# An antibody Fv against a BON domain-containing protein

The target was a BON domain-containing protein from Sphingobacteriaceae. Its site combined a helical stretch near the amino terminus with strands and loops further along the chain.

Target sequence: MGLFDQVNKAVVNQQQQNNYGDVLKKAGINIPNLWVQDVDGTLTIAGTVPDMQTAEKAVAALKSQPGVVNVFNLLEMEDLTSKNIKMKVITQSSNLNIRKGPGTDYEIVGKAKHESQVQLIKKMYNDWYYVRTEDGVEGFSSANYLQGI

Starting Fv: VH: EVQLVESGPALVKPTQTLTLTCSFSGFSLTRIFATVSWIRQPPGKALEWLALIMNLPFEEYITYSSSLKTRLTISKDTSKSQVVLTMTNMDPVDTATYYCARSKINFAENKWAIDLWGRGTLVTVSS VL: QPVLTQPPSASGTPGQRVTISCSGSSSNIDSLGVSWYQQVPGTAPKLLIYGNDERPSGVPDRFSGSKSATSASLAISGLQSEDEADYYCAALDSSGSLRVVFGGGTKLTVL

Predicted structure:
């Protein structure tokens, strides 16, 4: 079950999204493509922010709201494709897992070879990078195993 | 500079499959909720939406015109900066200018718009 | 058979105010906002109004929009000869999968 299985139902839950959108605006935070979903006090926030500080402020503002127990952060930073940034896989000897989502709980969809280069496409809040391998596999990998060239 | 450019055949024979490519630059379809639509316009007639593809964090959201969905397939290739539309079983009534277009959406503010259009490509279906 | 209904034509003289209506249902008009597009013959459409009443940068303030639960309206005040074009309303319909719906278009003539 995906977090966004019911995109068309966003309209049904508009009051919740509008309320949390207003919280962020009052905190001086503008996220043009904002999504906020509240399920029993666990919020999911998604959208594009310019930097990690903005993401941290957004999460903090939501956590301060009544009834919020937890915030699941899917905020991403701006796409870096046009900058053509290459990073080296710096695993000790193994190939680096490329995953469907930004965390170790997500399905492995491919691997980047040890010492190969990947293109950095975007950064996630939680030190996961969306990359494209030399073999054309796209997905998420831990930033801990990537080094800027 | 942000732009979209449609490409494909100018002439297609009845029953053939049309493949149109939307090449884009200056923006990315890996950004969450990034959306591209295909829209057509027969000569002298109204705009008709065909399909959209919207980026989600871990998947794509795809919808089609209900009357044409059995004939349409939309896909994207982010490594080539392209969105592709395939339309099967072409007929002379499908003669139209075909546009690709980008949408922006904010679910929290109820704001959606098609903010960028390609120049369009005329496809004539004739024997 | 457009989901949104517009008058097929409208006209006015320079300096007048003209309105163009767009009738639909709550599942589209009252969903993620109504947008309006201007199309000069032989060119691609361009965004004129989004979010029911907001203008993108570069659109003169004589263009304005409004809506109710099932309809929307574009108003053009201080009509000018260059306003002669086709005008389309659009929205996302949320009654099922999200789909874009357009009006049938209105040809505006400046007399």
């Amino acid at each position: 079950m995906g977090l966004f299985d019911q995109v068309n139902k966003a309209v049904v839950n508009q009051q919740q999204q509008n309320n949390y959108g207003d919280v962020l605006k009052k905190a001086g935070i503008n996220i043009p493509n904002l999504w906020v979903q509240d399920v029993d006090g666990t919020l999911t926030i998604a959208g594009t922010v310019p930097d990690m500080q903005t993401a941290e402020k957004a999460v903090a503002a939501l956590k301060s709201q009544p009834g919020v127990v937890n915030v699941f952060n899917l905020l991403e930073m701006e796409d870096l494709t046009s900058k053509n940034i290459k990073m080296k896989v710096i695993t000790q000897s193994s190939n680096l897992n490329i995953r469907k989502g930004p965390g170790t709980d997500y399905e492995i969809v491919g691997k980047a070879k040890h010492e190969s280069q990947v293109q950095l496409i975007k950064k996630m809040y939680n030190d996961w990078y969306y990359v494209r391998t030399e073999d054309g596999v796209e997905g998420f990998s831990s930033a801990n195993y990537l080094q800027g060239i | 500079e942000v732009q979209l450019v449609e490409s494909g055949p100018a002439l297609v024979k009845p029953t053939q499959t049309l493949t149109l490519t939307c090449s884009f630059s200056g923006f990315s379809l890996t950004r969450i909720f990034a959306t591209v639509s295909w829209i057509r316009q027969p000569p002298g007639k109204a705009l008709e939406w065909l399909a959209l593809i919207m980026n989600l964090p871990f998947e794509e959201y795809i919808t089609y015109s209900s009357s044409l969905k059995t004939r349409l397939t939309i896909s994207k290739d982010t490594s080539k900066s392209q969105v592709v539309l395939t339309m099967t079983n072409m007929d002379p009534v499908d003669t139209a200018t075909y546009y690709c277009a980008r949408s922006k959406i904010n679910f929290a503010e109820n704001k959606w718009a098609i903010d960028l259009w390609g120049r369009g490509t005329l496809v004539t279906v004739s024997s | 058979q457009p989901v949104l209904t517009q008058p097929p034509s409208a006209s006015g003289t320079p300096g007048q105010r003209v309105t163009i209506s767009c009738s639909g249902s709550s599942s589209n008009i009252d969903s993620l906002g109504v947008s309006w597009y201007q199309q000069v013959p032989g060119t691609a459409p361009k965004l004129l109004i989004y979010g029911n009443d907001e203008r993108p940068s570069g659109v003169p303030d004589r263009f304005s929009g409004s809506k109710s639960a099932t309809s929307a309206s574009l108003a053009i005040s201080g009509l000018q000869s260059e306003d002669e074009a086709d005008y389309y309303c659009a929205a996302l319909d949320s009654s099922g999968s999200l789909r874009v719906v357009f009006g049938g278009g209105t040809k505006l003539t400046v007399l």

The structures and binding effects described here were computed, not measured in a laboratory. Binder residues carry H: for the heavy chain or L: for the light chain, each numbered sequentially rather than by an antibody scheme. Residues without a prefix belong to the target.

## The heavy-chain loops and CDR-L3

The first trial put serine in place of H:Phe58, methionine in place of H:Phe107, isoleucine in place of H:Ala108 and serine in place of L:Gly96, yielding a far looser predicted binder. H:Phe58 had rested against Leu74, Pro102, Tyr106 and Phe140, and H:Phe107 against Val7 and Trp35. The variant could not be placed reliably, so no single mutation could be blamed, and the starting Fv remained the working design.

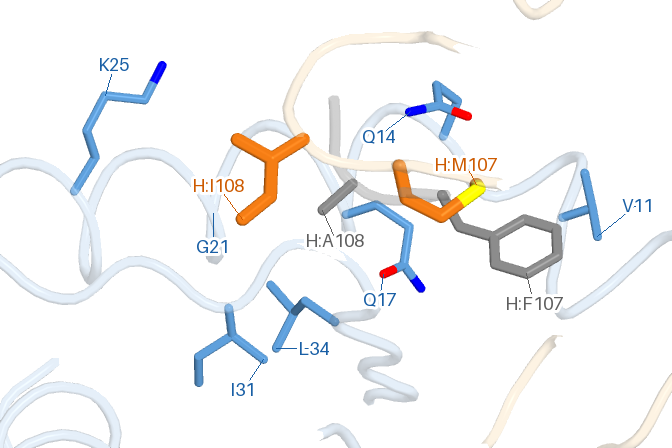
Methionine in place of H:Phe107 and isoleucine in place of H:Ala108 near Val11, Gln14 and Leu34, with old side chains gray, new ones orange and target residues blue. Only one of the repeated predictions is pictured each time, with dashes for its possible hydrogen bonds; the description keeps to bonds found in a majority of the models.

With tryptophan in place of H:Ile105, glycine in place of H:Asn110, valine in place of L:Ser31 and alanine in place of L:Gly96, predicted affinity climbed. H:Gly110 gave up most of the contact with Gln14, while the H:Phe107 backbone gained a hydrogen bond to that residue. H:Trp105 and L:Val31 only grazed the target, and L:Ala96 kept the backbone hydrogen bond to Asn8. CDR-H3 may have settled differently, but the credit could not be divided. All four mutations were carried forward.

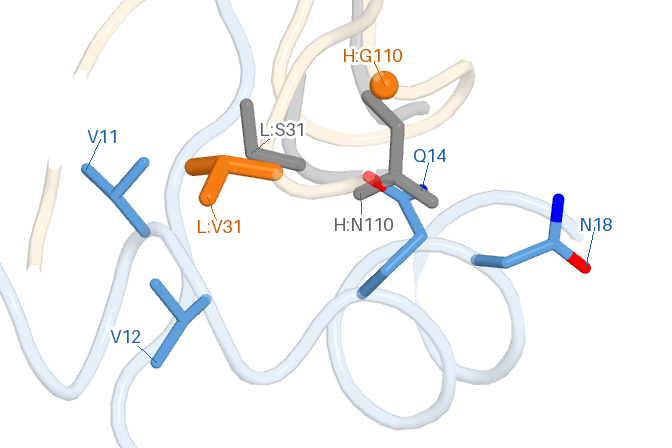
Valine in place of L:Ser31 and glycine in place of H:Asn110, with Val11, Val12, Gln14 and Asn18.

The predicted affinity conferred by histidine in place of H:Arg31, leucine in place of H:Ile32, lysine in place of H:Glu59 and methionine in place of H:Phe107 trailed far behind the working design's. H:Ile32 had lain against Gly47 and Glu76, H:Glu59 against Phe4, and H:Phe107 against Val11 and Trp35. No dependable pose emerged to show which change mattered.

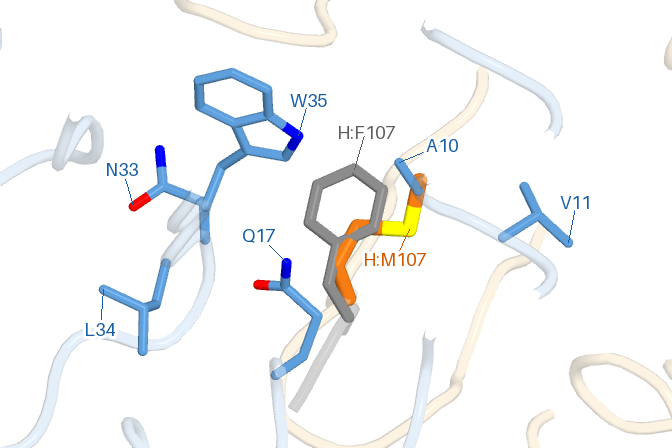
Methionine in place of H:Phe107, with Val11, Leu34 and Trp35.

When methionine in place of H:Phe107 and tyrosine in place of H:Ala108 were introduced, predicted binding weakened. The methionine still met Val11 and Trp35. The tyrosine reached Asn18, Gly21 and Lys25 and hydrogen-bonded to Asp22, though the alanine's backbone bond to Gln14 was lost. Perhaps the extra reach could not make up for replacing a rigid ring with a flexible chain.

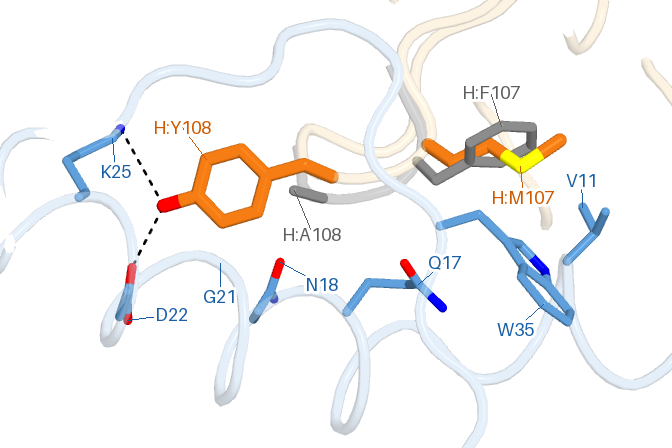
Methionine in place of H:Phe107 and tyrosine in place of H:Ala108, with Val11, Asn18, Asp22 and Trp35.

## CDR-H1 and CDR-H2 along the strands and loops

The variant with arginine in place of both H:Thr30 and H:Phe33 was a much weaker predicted binder. The threonine had hydrogen-bonded to Asp79 and, through its backbone, to Lys122, while the phenylalanine had covered Trp35 and Ala46. Long, charged side chains probably suited these close quarters poorly, although the variant's pose was too uncertain to tell.

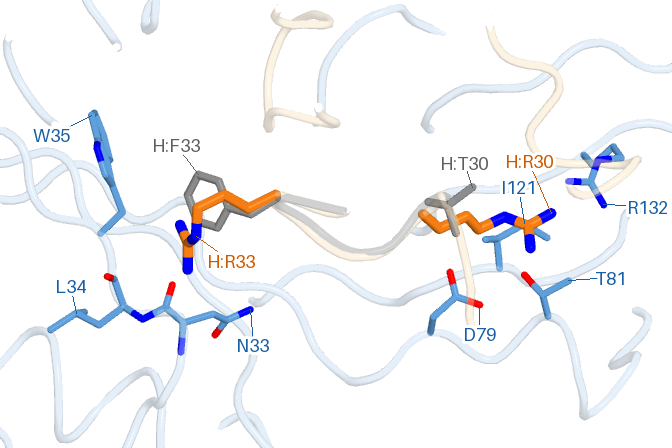
Arginine in place of H:Thr30 and H:Phe33, laid onto the earlier pose beside Trp35, Asp79 and Ile121.

The next trial combined isoleucine in place of H:Phe58 with serine in place of H:Asn106, and the predicted effect was favorable. Of the phenylalanine's broad contact with Leu3, Leu74, Gly101, Pro102, Tyr106 and Phe140, the isoleucine retained only Tyr106. H:Ser106 brushed Pro32, as the asparagine had. The contacts did not explain the gain, but both mutations joined the working design.

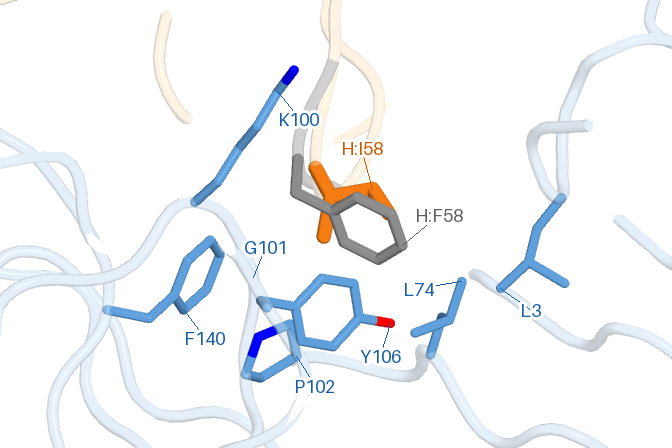
Isoleucine in place of H:Phe58, with Leu74, Pro102, Tyr106 and Phe140.

Tryptophan in place of H:Thr30, applied alone, yielded a far looser predicted binder. The indole spread over Thr81, Ile121, Tyr130 and Glu138, but the hydrogen bonds to Asp79 and Lys122 disappeared. This position seemed to need a small polar side chain more than added surface.

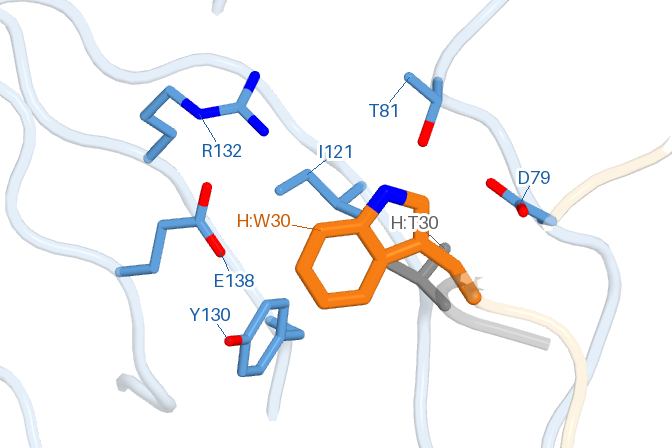
Tryptophan in place of H:Thr30, with Asp79, Ile121, Tyr130 and Glu138.

## The tip of CDR-H3

With threonine in place of H:Phe107, predicted affinity slipped. The threonine hydrogen-bonded to the backbone of Asn33 and Leu34 but abandoned Val11 and Trp35. H:Trp105 picked up Val11 and H:Ala108 engaged Pro32, yet these contacts apparently could not replace a ring lying against two nonpolar side chains.

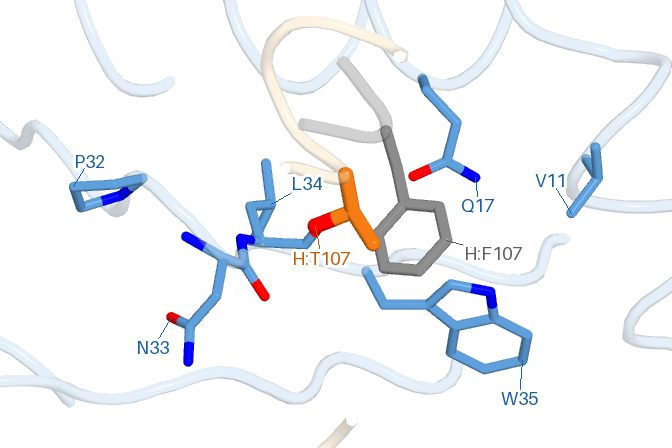
Threonine in place of H:Phe107, with Val11, Asn33, Leu34 and Trp35.

## Around CDR-H1 and CDR-H2

The predicted affinity conferred by glutamine in place of H:Phe33 and tryptophan in place of H:Ile58 fell far short of the working design's. The original residues had met Trp35 and Ala46, and Tyr106, respectively. No convincing complex was modelled; either the polar amide or the bulky indole could have been responsible.

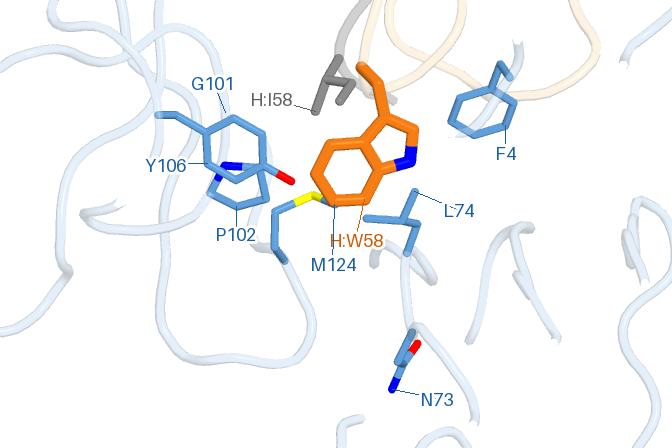
Tryptophan in place of H:Ile58, laid onto the earlier pose beside Leu74, Pro102 and Tyr106.

When aspartate was introduced in place of H:Asn55, predicted binding weakened sharply. Both residues only skimmed Lys122, and no salt bridge formed. The contacts left the loss unexplained, though the new charge might have disturbed CDR-H2 itself.

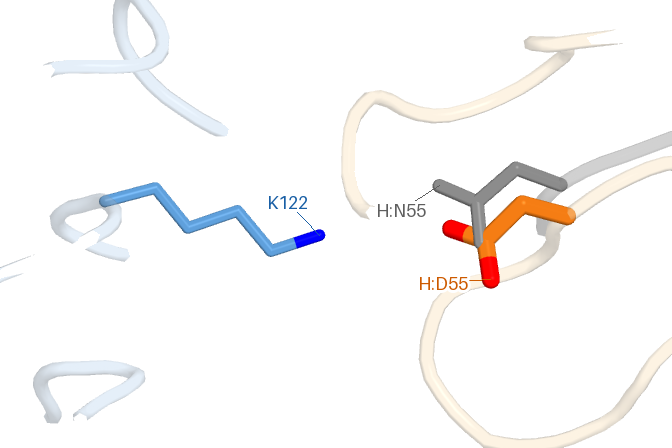
Aspartate in place of H:Asn55, with Lys122.

The variant with valine in place of H:Ile32 was a stronger predicted binder and became the working design. Valine kept the packing against Gly47 and Glu76 and the backbone hydrogen bond to Glu76, losing only Ala46. One carbon fewer may have let the same branched shape sit more comfortably against this shallow surface.

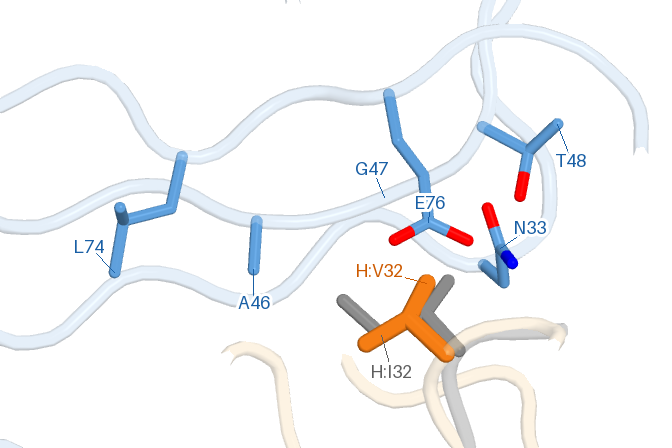
Valine in place of H:Ile32, with Ala46, Gly47 and Glu76.

## Across the heavy- and light-chain loops

For alanine in place of H:Phe107 together with leucine in place of H:Gly110, the predicted effect was strongly unfavorable. Alanine no longer reached Val11 or Trp35, while leucine pressed against Gln14. The missing ring was a plausible cause, given the threonine result, but the leucine may have contributed.

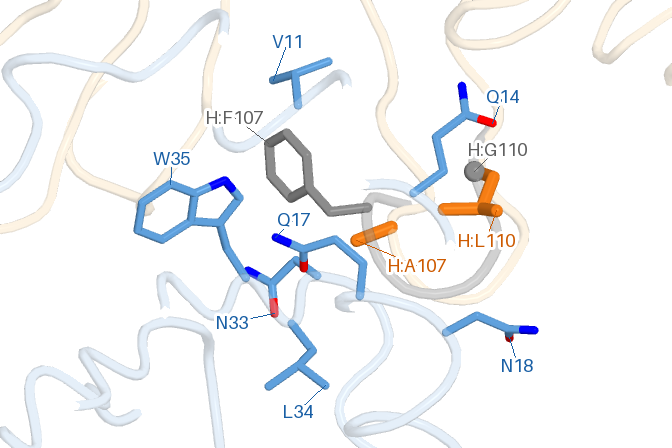
Alanine in place of H:Phe107 and leucine in place of H:Gly110, with Val11, Gln14 and Trp35.

Leucine in place of H:Pro57 yielded a far looser predicted binder. The proline had nestled against Phe4 and Leu74, and the variant found no trustworthy pose. Since leucine is also nonpolar, proline's compact shape or its restraint of the backbone probably mattered.

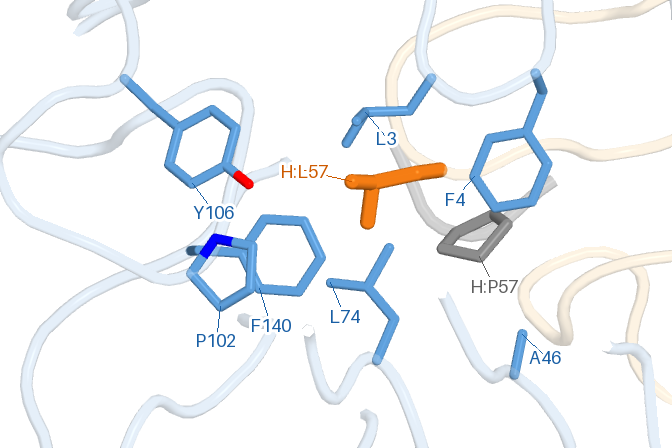
Leucine in place of H:Pro57, laid onto the earlier pose beside Phe4 and Leu74.

With isoleucine in place of H:Val32 and asparagine in place of H:Gly110, both reversions, predicted affinity dropped steeply. The isoleucine regained Ala46 as H:Phe33 lost it, suggesting that the neighbors competed for room. The asparagine met Gln14 and hydrogen-bonded to Asn18, but its own effect was not isolated.

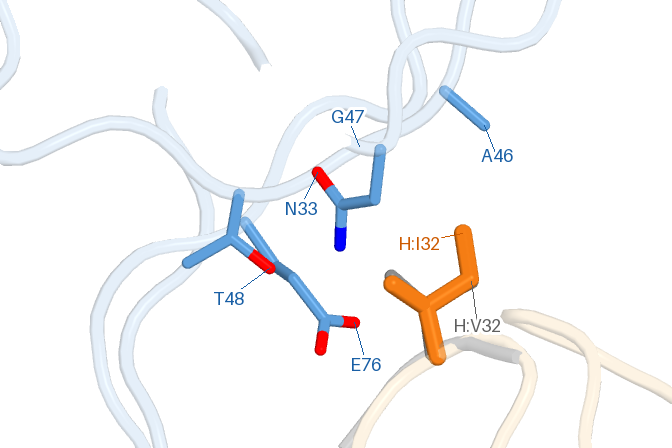
Isoleucine in place of H:Val32, with Ala46, Gly47 and Glu76.

The predicted affinity conferred by tyrosine in place of H:Phe33 and glutamine in place of L:Ser94 lagged far behind the working design's. The serine had been only at the fringe of Asn8 and Val12, whereas the phenylalanine lay on Trp35 and Ala46. That made the added hydroxyl the likelier problem, though no reliable pose was available to check.

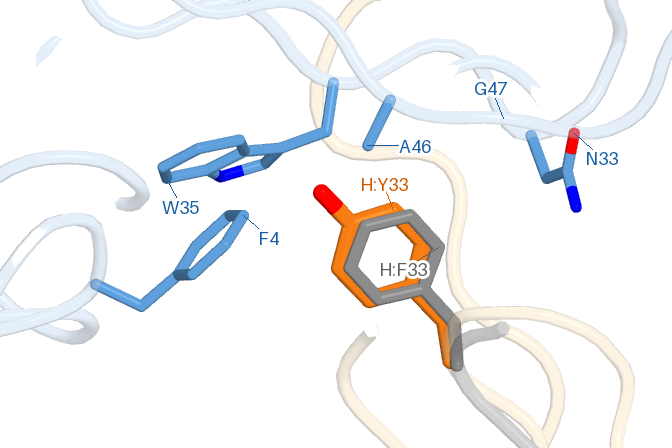
Tyrosine in place of H:Phe33, laid onto the earlier pose beside Trp35 and Ala46.

When isoleucine in place of H:Val32, valine in place of H:Trp105 and glycine in place of both L:Asp30 and L:Ala96 were introduced, predicted binding was greatly weakened. Again the isoleucine took up Ala46 and H:Phe33 lost it. H:Val105 and L:Gly30 made no lasting contact, and L:Gly96 kept the backbone bond to Asn8. The result fitted a preference for H:Val32 without excluding the other mutations.

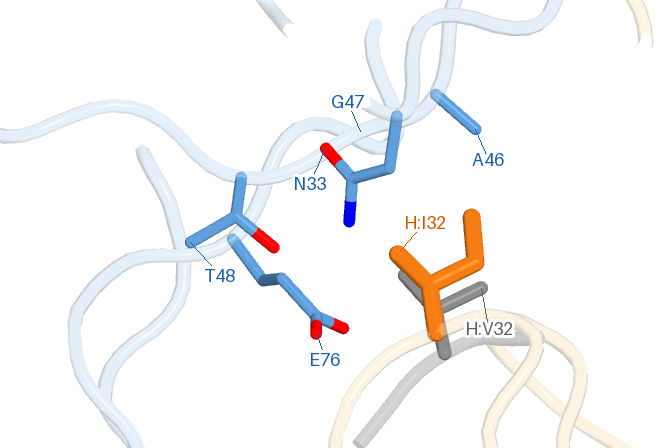
Isoleucine in place of H:Val32, with Asn33, Ala46, Gly47 and Glu76.

## The whole interface

The best design carried H:Val32, H:Ile58, H:Trp105, H:Ser106, H:Gly110, L:Val31 and L:Ala96. It was predicted to bind far better than the starting Fv, with a confidently modelled interface.

Final Fv: VH: EVQLVESGPALVKPTQTLTLTCSFSGFSLTRVFATVSWIRQPPGKALEWLALIMNLPIEEYITYSSSLKTRLTISKDTSKSQVVLTMTNMDPVDTATYYCARSKWSFAEGKWAIDLWGRGTLVTVSS VL: QPVLTQPPSASGTPGQRVTISCSGSSSNIDVLGVSWYQQVPGTAPKLLIYGNDERPSGVPDRFSGSKSATSASLAISGLQSEDEADYYCAALDSSASLRVVFGGGTKLTVL

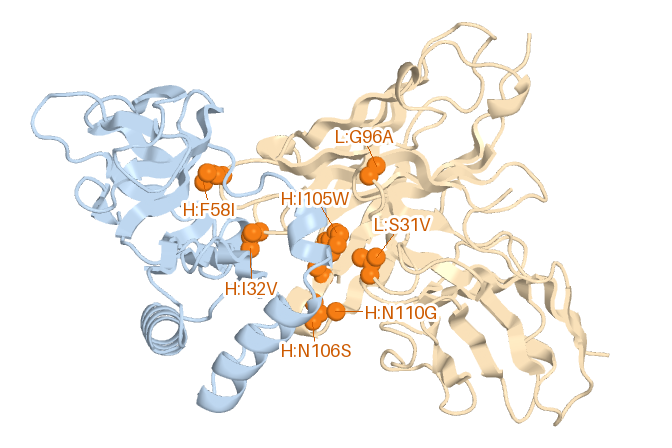
The final complex, with the target pale blue, the binder pale orange and side chains that differ from the start as orange spheres.

The predictions favored a nonpolar center: H:Phe107 on Val11 and Trp35, H:Pro57 on Phe4 and Leu74, and the compact H:Val32 against Gly47 and Glu76. H:Phe33 on Trp35 and Ala46 also looked worth keeping, although it was never changed alone. Around this center, they favored the small, hydrogen-bonding H:Thr30 at Asp79 and Lys122, and the neutral H:Asn55. Salt bridges from H:Arg31 to Glu78 and H:Glu109 to Lys25, and the backbone bond from L:Ala96 to Asn8, completed the modelled rim without being tested individually.

They argued against bulk at H:30, a side chain larger than valine at H:32, negative charge at H:55, and removing the rings at H:33, H:57 or H:107. On this target, a close fit and preserved hydrogen bonds appeared to matter more than reaching additional residues.